The target was a DUF3795 domain-containing protein from Chloroflexota.

Target sequence: MSVQTDGAKFVAPCGLYCGACPVFKASGDTALAQKLAQTLGIPPEQVNCLGCRAEKGHIKIMGEPVCPTYQCCIEQRGLQFCYQCEDFPCLKLAPCADKAQTLPHNTKVYNLVLLQKLGVEKWLDRAQQSWRQYFRSKKERGGDELIL

Starting minibinder sequence: QSMKRYRLGGVTILYQPIYDSKGEVVRYEIVIKVNGNVIALIELDDGSEIIEIFEIDEESKSSYLLEDDLIKLSELLSEDFSEDVIELILSYVN

The predicted pose of the binder on its target:
């Protein structure tokens, strides 16, 4: 029987699930890193991520700017997740359509609401299934629903 | 259609589009927050029909708006949502 620990490192303060992020997955998958590097127009050695908490909000694939949402949540407000903020849900968590094709940016508020209800450990037990179900209704890739 | 955030009394309503991989809206998401607590998340399809409701607090903590505020909220929501959706939202805040 395994015990889940350190689950918070797989989910960003903004609610982004790292298991659904292709850049996070690419850290252990050279073929995926090379494919994404072509799409992103950057060297494949830059296509990796250990999670926002480990990388202190720096976005390596964008030249290492600090994510404003990480900066607000972690550094300015001293919180662990945006759902703990009095202003949640806020406009910093808005989805971005132009990134929906490659990055899991639509699920932040959804994930934060579920994280508030379930806590990190229970949320992680269902995170991959929740991600797939969230996007299943309108899209397919190779005969499957879009799953990252 | 863009994200909208509405605050009235102790109530916050966030409603926002959710996009597919082609950038088209595939559903809408409504978050209802009362006195600092998220109490419901509602998923609508791209035709604004209810497809799923997540009730976060099964024992409702009663929170209500004054009658004038309920009318204002109903009128504001009518710009984007059907009466069925508005009635559902109002059921959480009356």
């Amino acid at each position: 029987m395994s015990v889940q620990t350190d689950g918070a490192k797989f989910v960003a303060p903004c609610g982004l699930y790292c298991g659904a992020c292709p850049v996070f997955k690419a850290s252990g998958d050279t073929a995926l890193a090379q494919k994404l590097a072509q799409t992103l127009g950057i060297p494949p050695e830059q296509v990796n991520c250990l999670g926002c908490r480990a990388e202190k909000g720096h976005i390596k694939i964008m030249g290492e700017p600090v994510c404003p949402t990480y900066q607000c949540c972690i550094e300015q407000r001293g919180l662990q997740f945006c759902y703990q903020c009095e202003d949640f849900p806020c406009l910093k968590l808005a989805p971005c359509a132009d990134k929906a094709q490659t990055l899991p940016h639509n699920t932040k508020v959804y994930n934060l609401v579920l994280l508030q209800k379930l806590g990190v450990e229970k949320w992680l037990d269902r995170a991959q299934q929740s991600w797939r179900q969230y996007f299943r209704s309108k899209k397919e890739r190779g005969g499957d629903e879009l799953i990252l | 259609q863009s994200m909208k955030r509405y605050r009235l009394g102790g109530v916050t309503i966030l409603y926002q589009p959710i996009y597919d991989s082609k950038g088209e809206v595939v559903r809408y998401e409504i978050v209802i927050k009362v006195n600092g607590n998220v109490i419901a998340l509602i998923e609508l399809d791209d035709g604004s029909e209810i497809i799923e409701i997540f009730e976060i607090d099964e024992e409702s903590k009663s929170s209500y708006l004054l009658e004038d505020d309920l009318i204002k909220l109903s009128e504001l929501l009518s710009e984007d949502f059907s009466e069925d959706v508005i009635e559902l939202i109002l059921s959480y805040v009356n």

All structures and outcomes were computed, with each effect judged from a structure predictor's interface score and nothing measured experimentally.

The first candidate carried the binder mutations L14E, V31I and L41M. L14 and V31 had rested against target P89, and L41 against target Y110 and V113. It was predicted to bind far worse than the starting design, which remained the current lead. No reliable pose emerged, but adding a charge and reshaping two side chains may have spoiled a hydrophobic fit.

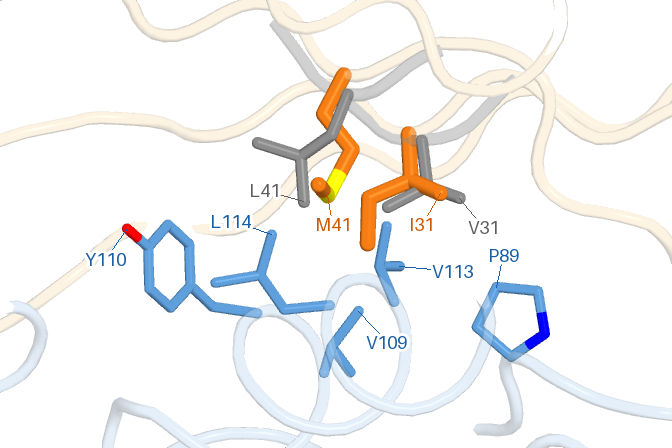
L41M and V31I are overlaid on the earlier pose near target P89, Y110 and V113, with old side chains gray, new ones orange and target residues blue. Only one of the repeated predictions is pictured each time, with dashes for its possible hydrogen bonds; only those that persist from model to model count as bonds in the text.

Candidate 2 combined L41I with D46W, at a salt bridge to target K138, and I56Y, at a contact with target V113 and K117. By the score it was far inferior. It could not be placed confidently, leaving the lost charge pair and altered packing as possible causes.

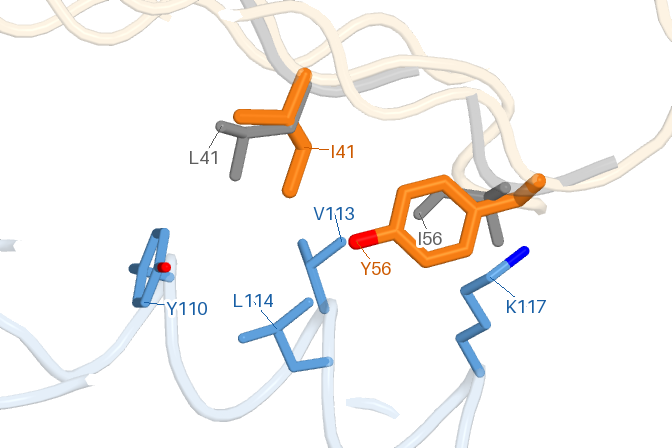
I56Y and L41I are overlaid on the earlier pose beside target Y110, V113 and K117.

Candidate 3 introduced Q16I, L41Q and E55V. Q16 had touched target P95, and the E55 backbone had hydrogen-bonded to target K117. Predicted binding was far worse, with no dependable pose. A polar glutamine probably suited the hydrophobic site of binder L41 poorly.

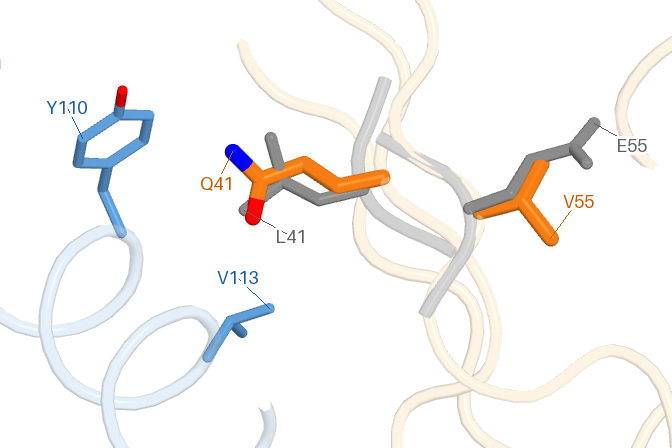
L41Q and E55V are superimposed on the earlier pose with target Y110 and V113.

In candidate 4, L41V accompanied Y19L and F54Y. Y19 had lain against target P95 and A97, with a backbone hydrogen bond to N106, and F54 against target Y110 and L114. This too was far inferior by the score and lacked a credible pose. All four candidates had replaced binder L41, suggesting that leucine's shape mattered.

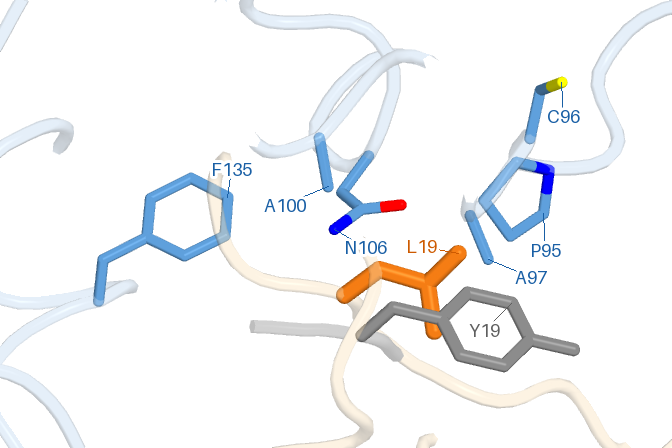
Y19L is overlaid on the earlier pose near target P95, A97 and N106.

Candidate 5 carried P17F, E29W and F54I. P17 had grazed target P95, while E29 and F54 both met target Y110. It was predicted to bind better and became the current lead. In a shifted pose, W29 covered target N106, T107 and Y110, I54 added target V113 to its contacts, and binder E52 hydrogen-bonded to target Y110. F17 remained marginal, so broader nonpolar packing along the target helix seemed the likelier cause.

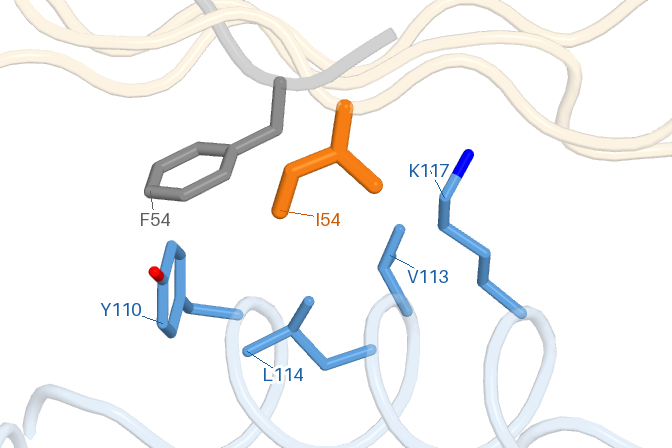
F54I is shown with target Y110, V113 and L114.

Candidate 6 replaced that tryptophan through W29L, alongside L14V at target P89 and D20E, where the aspartate had skimmed target A97, A100 and G142. It was superior by the score, and all three mutations were carried forward. The binder moved again: V14 retained target P89, E20 reached target Q101 and L29 met target V109. Binder R5 also gained a hydrogen bond to the target D87 backbone. Smaller hydrophobic side chains may have let the sheet settle more favorably.

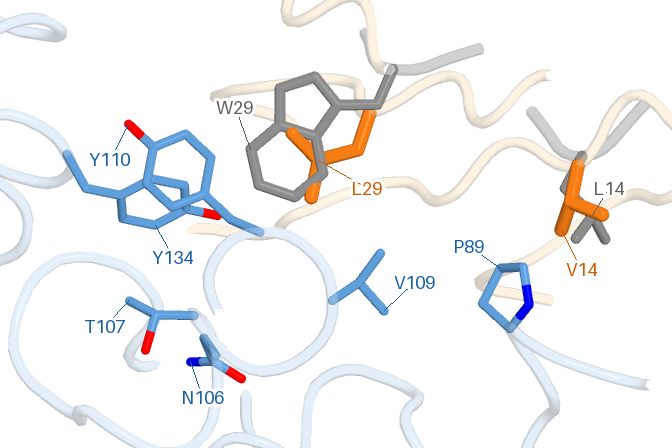
W29L and L14V appear with target P89, V109 and Y110.

Candidate 7 introduced E20R, V31L and L41N, at contacts with target Q101, P89 and the Y110–V113 patch, respectively. The prediction was for worse binding. L31 added target F88, but R20 made only glancing contacts and N41 lost target Y110, again consistent with a preference for leucine there.

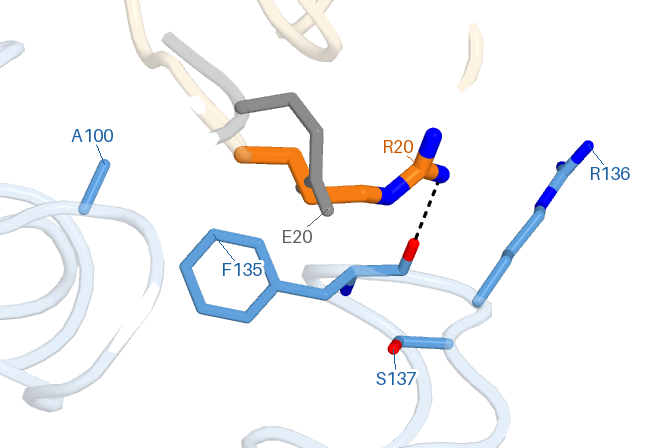
E20R is shown near target A100 and S137, with the old binder overlaid on the new pose.

Candidate 8 comprised S21W, R27K and I53L. S21 had touched target D98, R27 had hydrogen-bonded to the target Y134 backbone, and I53 had no stable partner. The score was essentially unchanged, and the current lead was kept. None of the new residues held a contact, so the lost interactions appeared dispensable.

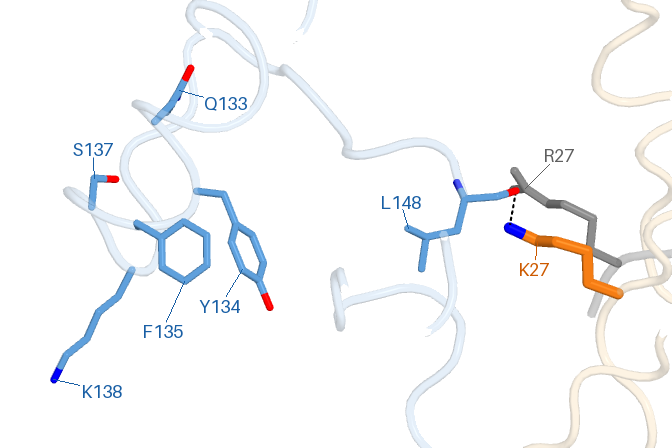
R27K is shown near target Y134, F135 and K138.

Candidate 9 carried Y19L, I51H and I56D. Y19 now only brushed target A97 and A100, I51 brushed target D144 and E145, and I56 leaned on target Q116. It was inferior by the score. D56 scarcely reached target K117, the other two made no steady contact, and binder E52 and I54 lost target Y110 as the pose moved. A carboxylate replacing a hydrophobic residue may have unseated this strand.

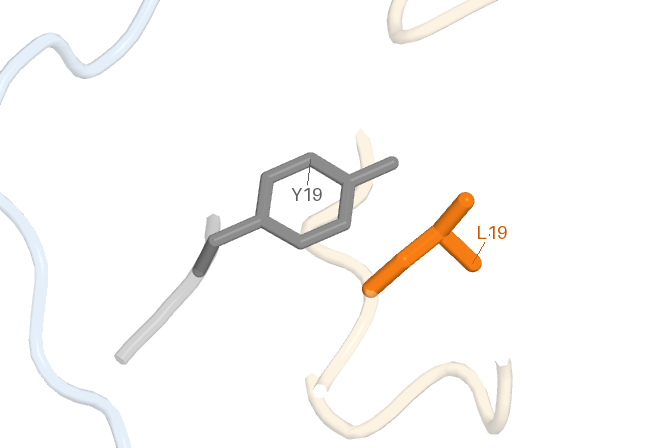
Y19L is shown with the old binder overlaid on the new pose and no target residue near enough to draw.

Candidate 10 combined R7E, at a noncontacting position, with R27Y and E52R, at hydrogen bonds to target Y134 and Y110, respectively. It was predicted to bind about equally well and was not adopted. Y27 hydrogen-bonded to target Y134 and touched R141, while R52 lay against target Y110 and Y134, perhaps offsetting its lost hydrogen bond.

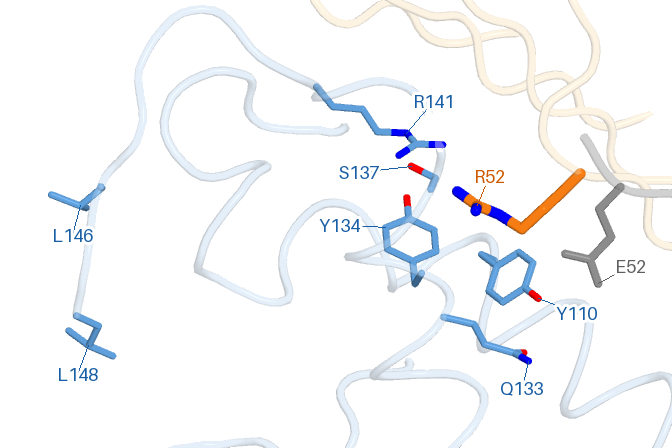
E52R appears with target Y110, Y134 and R141.

In candidate 11, the mutations were D45R, I51M and I56V. Of the original residues, only I56 made a firm contact, with target Q116. The score hardly moved, leaving the current lead in place. V56 touched target Q116 and K117, suggesting that a smaller hydrophobic residue sufficed.

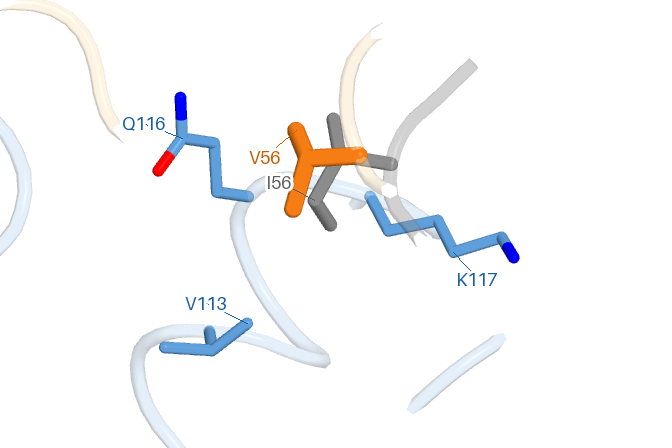
I56V is shown beside target V113, Q116 and K117.

Candidate 12 joined I56Y to R5S and E43G. R5 had hydrogen-bonded to the backbone of target D87 and P89, and E43 had touched target Y134. It was comparable by the score and was not retained. S5 and G43 lost those contacts, whereas Y56 met target V113 and Q116 and hydrogen-bonded to the V113 backbone. Tyrosine thus seemed tolerable here, at least in this background.

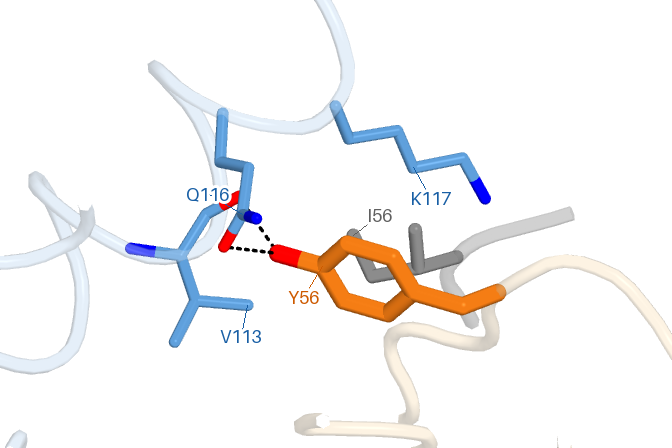
I56Y is shown beside target V113, Q116 and K117.

Candidate 13 carried S2G, F17P and S21K. S2 and, faintly, F17 had touched target P95, and S21 had touched target D98. Predicted binding was similar, so the current lead stood. The new residues made faint contacts at most, but binder I18 gained target P95, possibly compensating.

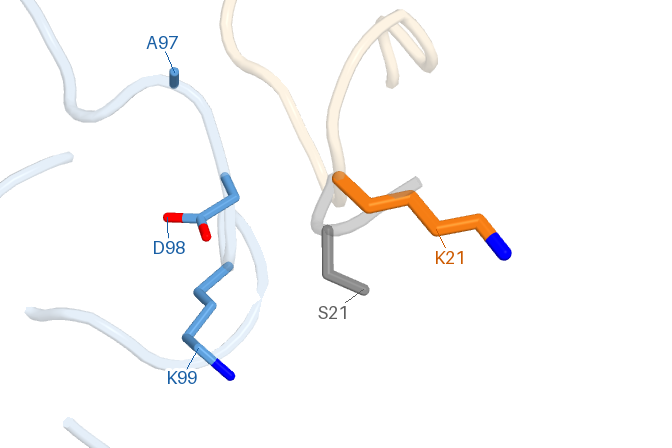
S21K appears with target A97, D98 and K99.

Candidate 14 introduced E20S, R27K and L29F, at contacts with target Q101, Y134 and V109, respectively. It was predicted to bind worse. In the shifted pose, S20 lost target Q101, K27 approached the like-charged target K139, and F29 touched target V109 and Y110. Since candidate 8 had tolerated R27K, the shortened residue 20 or bulkier residue 29 was the more plausible cause.

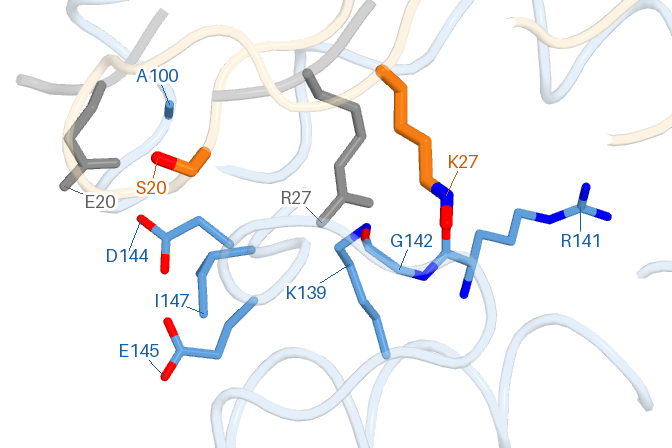
R27K and E20S are shown with target A100, K139 and D144.

Candidate 15 comprised R7L, K33E and E52Q. R7 had no lasting contact, K33 had hydrogen-bonded to the backbone of target E86 and F88, and E52 had engaged target Y110. By the score it was inferior. Q52 kept its hydrogen bond but not its packing, and E33 only grazed target F88 and P89. Glutamate cannot donate hydrogen bonds to backbone carbonyls as lysine does, which probably contributed.

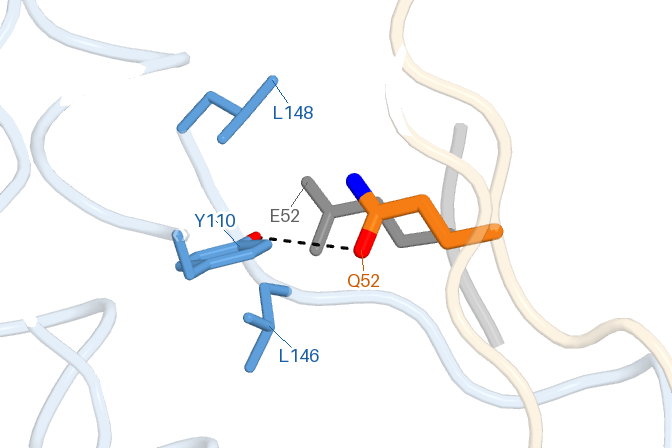
E52Q is shown with target Y110, L146 and L148.

Candidate 16 carried R5T and V31T, both at contacts with the target loop around P89, and L41K, at target Y110 and V113. It was predicted to bind far worse, and no trustworthy pose resulted. Because candidate 12 had tolerated losing binder R5, suspicion fell on the polar and charged groups placed at two hydrophobic contacts.

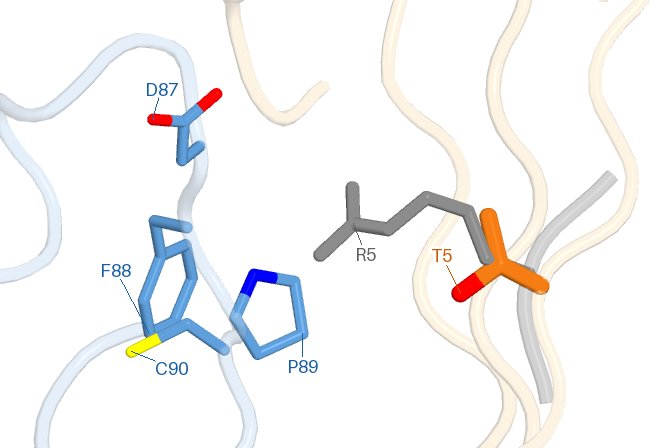
R5T is overlaid on the earlier pose near target D87, F88 and P89.

Candidate 17 introduced Q16V, N37K and D57N. Q16 had touched target P95 and hydrogen-bonded to the target L93 backbone, while the others had no steady partners. It was superior by the score and became the current lead. None of the new residues held a target contact, so the effect appeared indirect. The pose shifted, bringing binder Y15 onto target P89 and binder F17 onto target P89 and P95, while binder R5 and V14 lost their contacts with that loop. Releasing the glutamine's hydrogen bond may have allowed this aromatic packing against prolines.

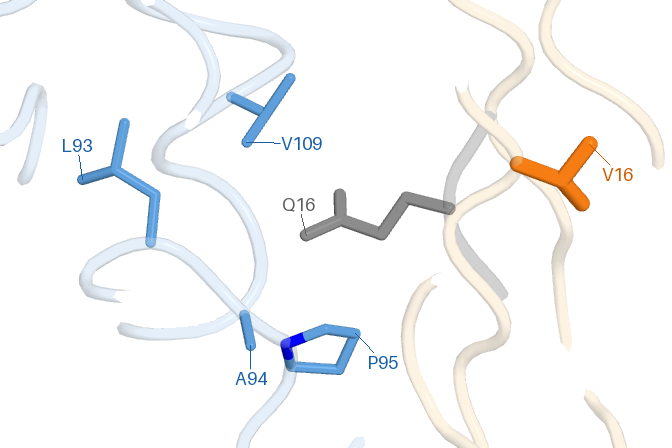
Q16V appears with target L93, A94 and P95.

Candidate 18 combined M3F, K22E and L41V. M3 had touched target C90 and L91, the K22 backbone had hydrogen-bonded to target D98, and L41 still spanned target Y110 and V113. Predicted binding was worse. F3 added target P89, L93 and A94, but E22 lost contact, V41 lost target Y110, and binder Y15 and F17 left target P89. The phenylalanine may have displaced those rings while valine loosened the helix contact.

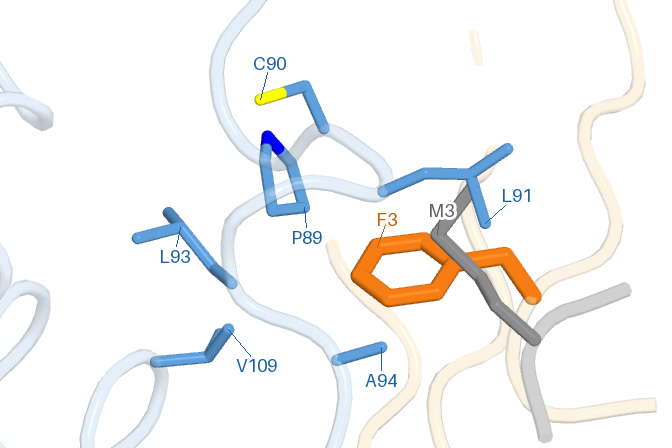
M3F is shown with target P89, C90, L91 and A94.

Candidate 17 was the best design overall, with a confidently modelled interface, and was predicted to bind far better than the start. Its net mutations were L14V, Q16V, P17F, D20E, E29L, N37K, F54I and D57N.

Final sequence: QSMKRYRLGGVTIVYVFIYESKGEVVRYLIVIKVNGKVIALIELDDGSEIIEIIEINEESKSSYLLEDDLIKLSELLSEDFSEDVIELILSYVN

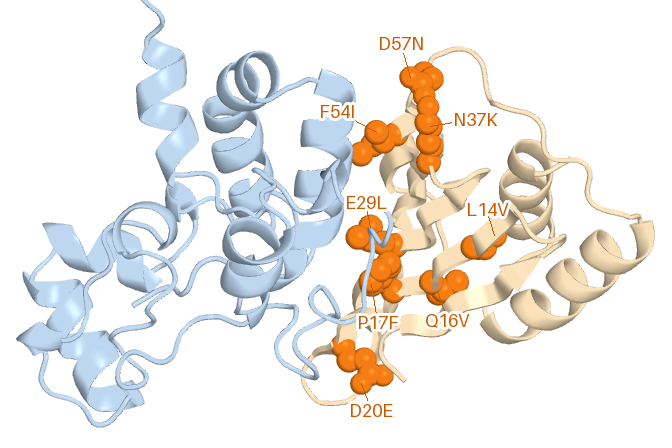
The final complex is shown with the target pale blue, the binder pale orange and side chains differing from the start as orange spheres.

Although no mutation was tested alone, the predictions favored aliphatic side chains at binder positions 29, 41 and 54, against target V109, Y110, V113 and L114. Leucine at 41 was the most consistent preference, while binder position 56 accepted isoleucine, valine or tyrosine. At the target loop from E86 to P95, they favored binder Y15, F17 and V31 for packing against proline, and K33 as a donor to the backbone. Around this core, the final model paired the binder E20 backbone with target K99 and A100, binder E43 and E52 with target R141, and binder D46 with target K139. The predictions argued against replacing binder L41, placing acidic residues at 33 or 56 and, less certainly, exchanging Y19, E20 or V31.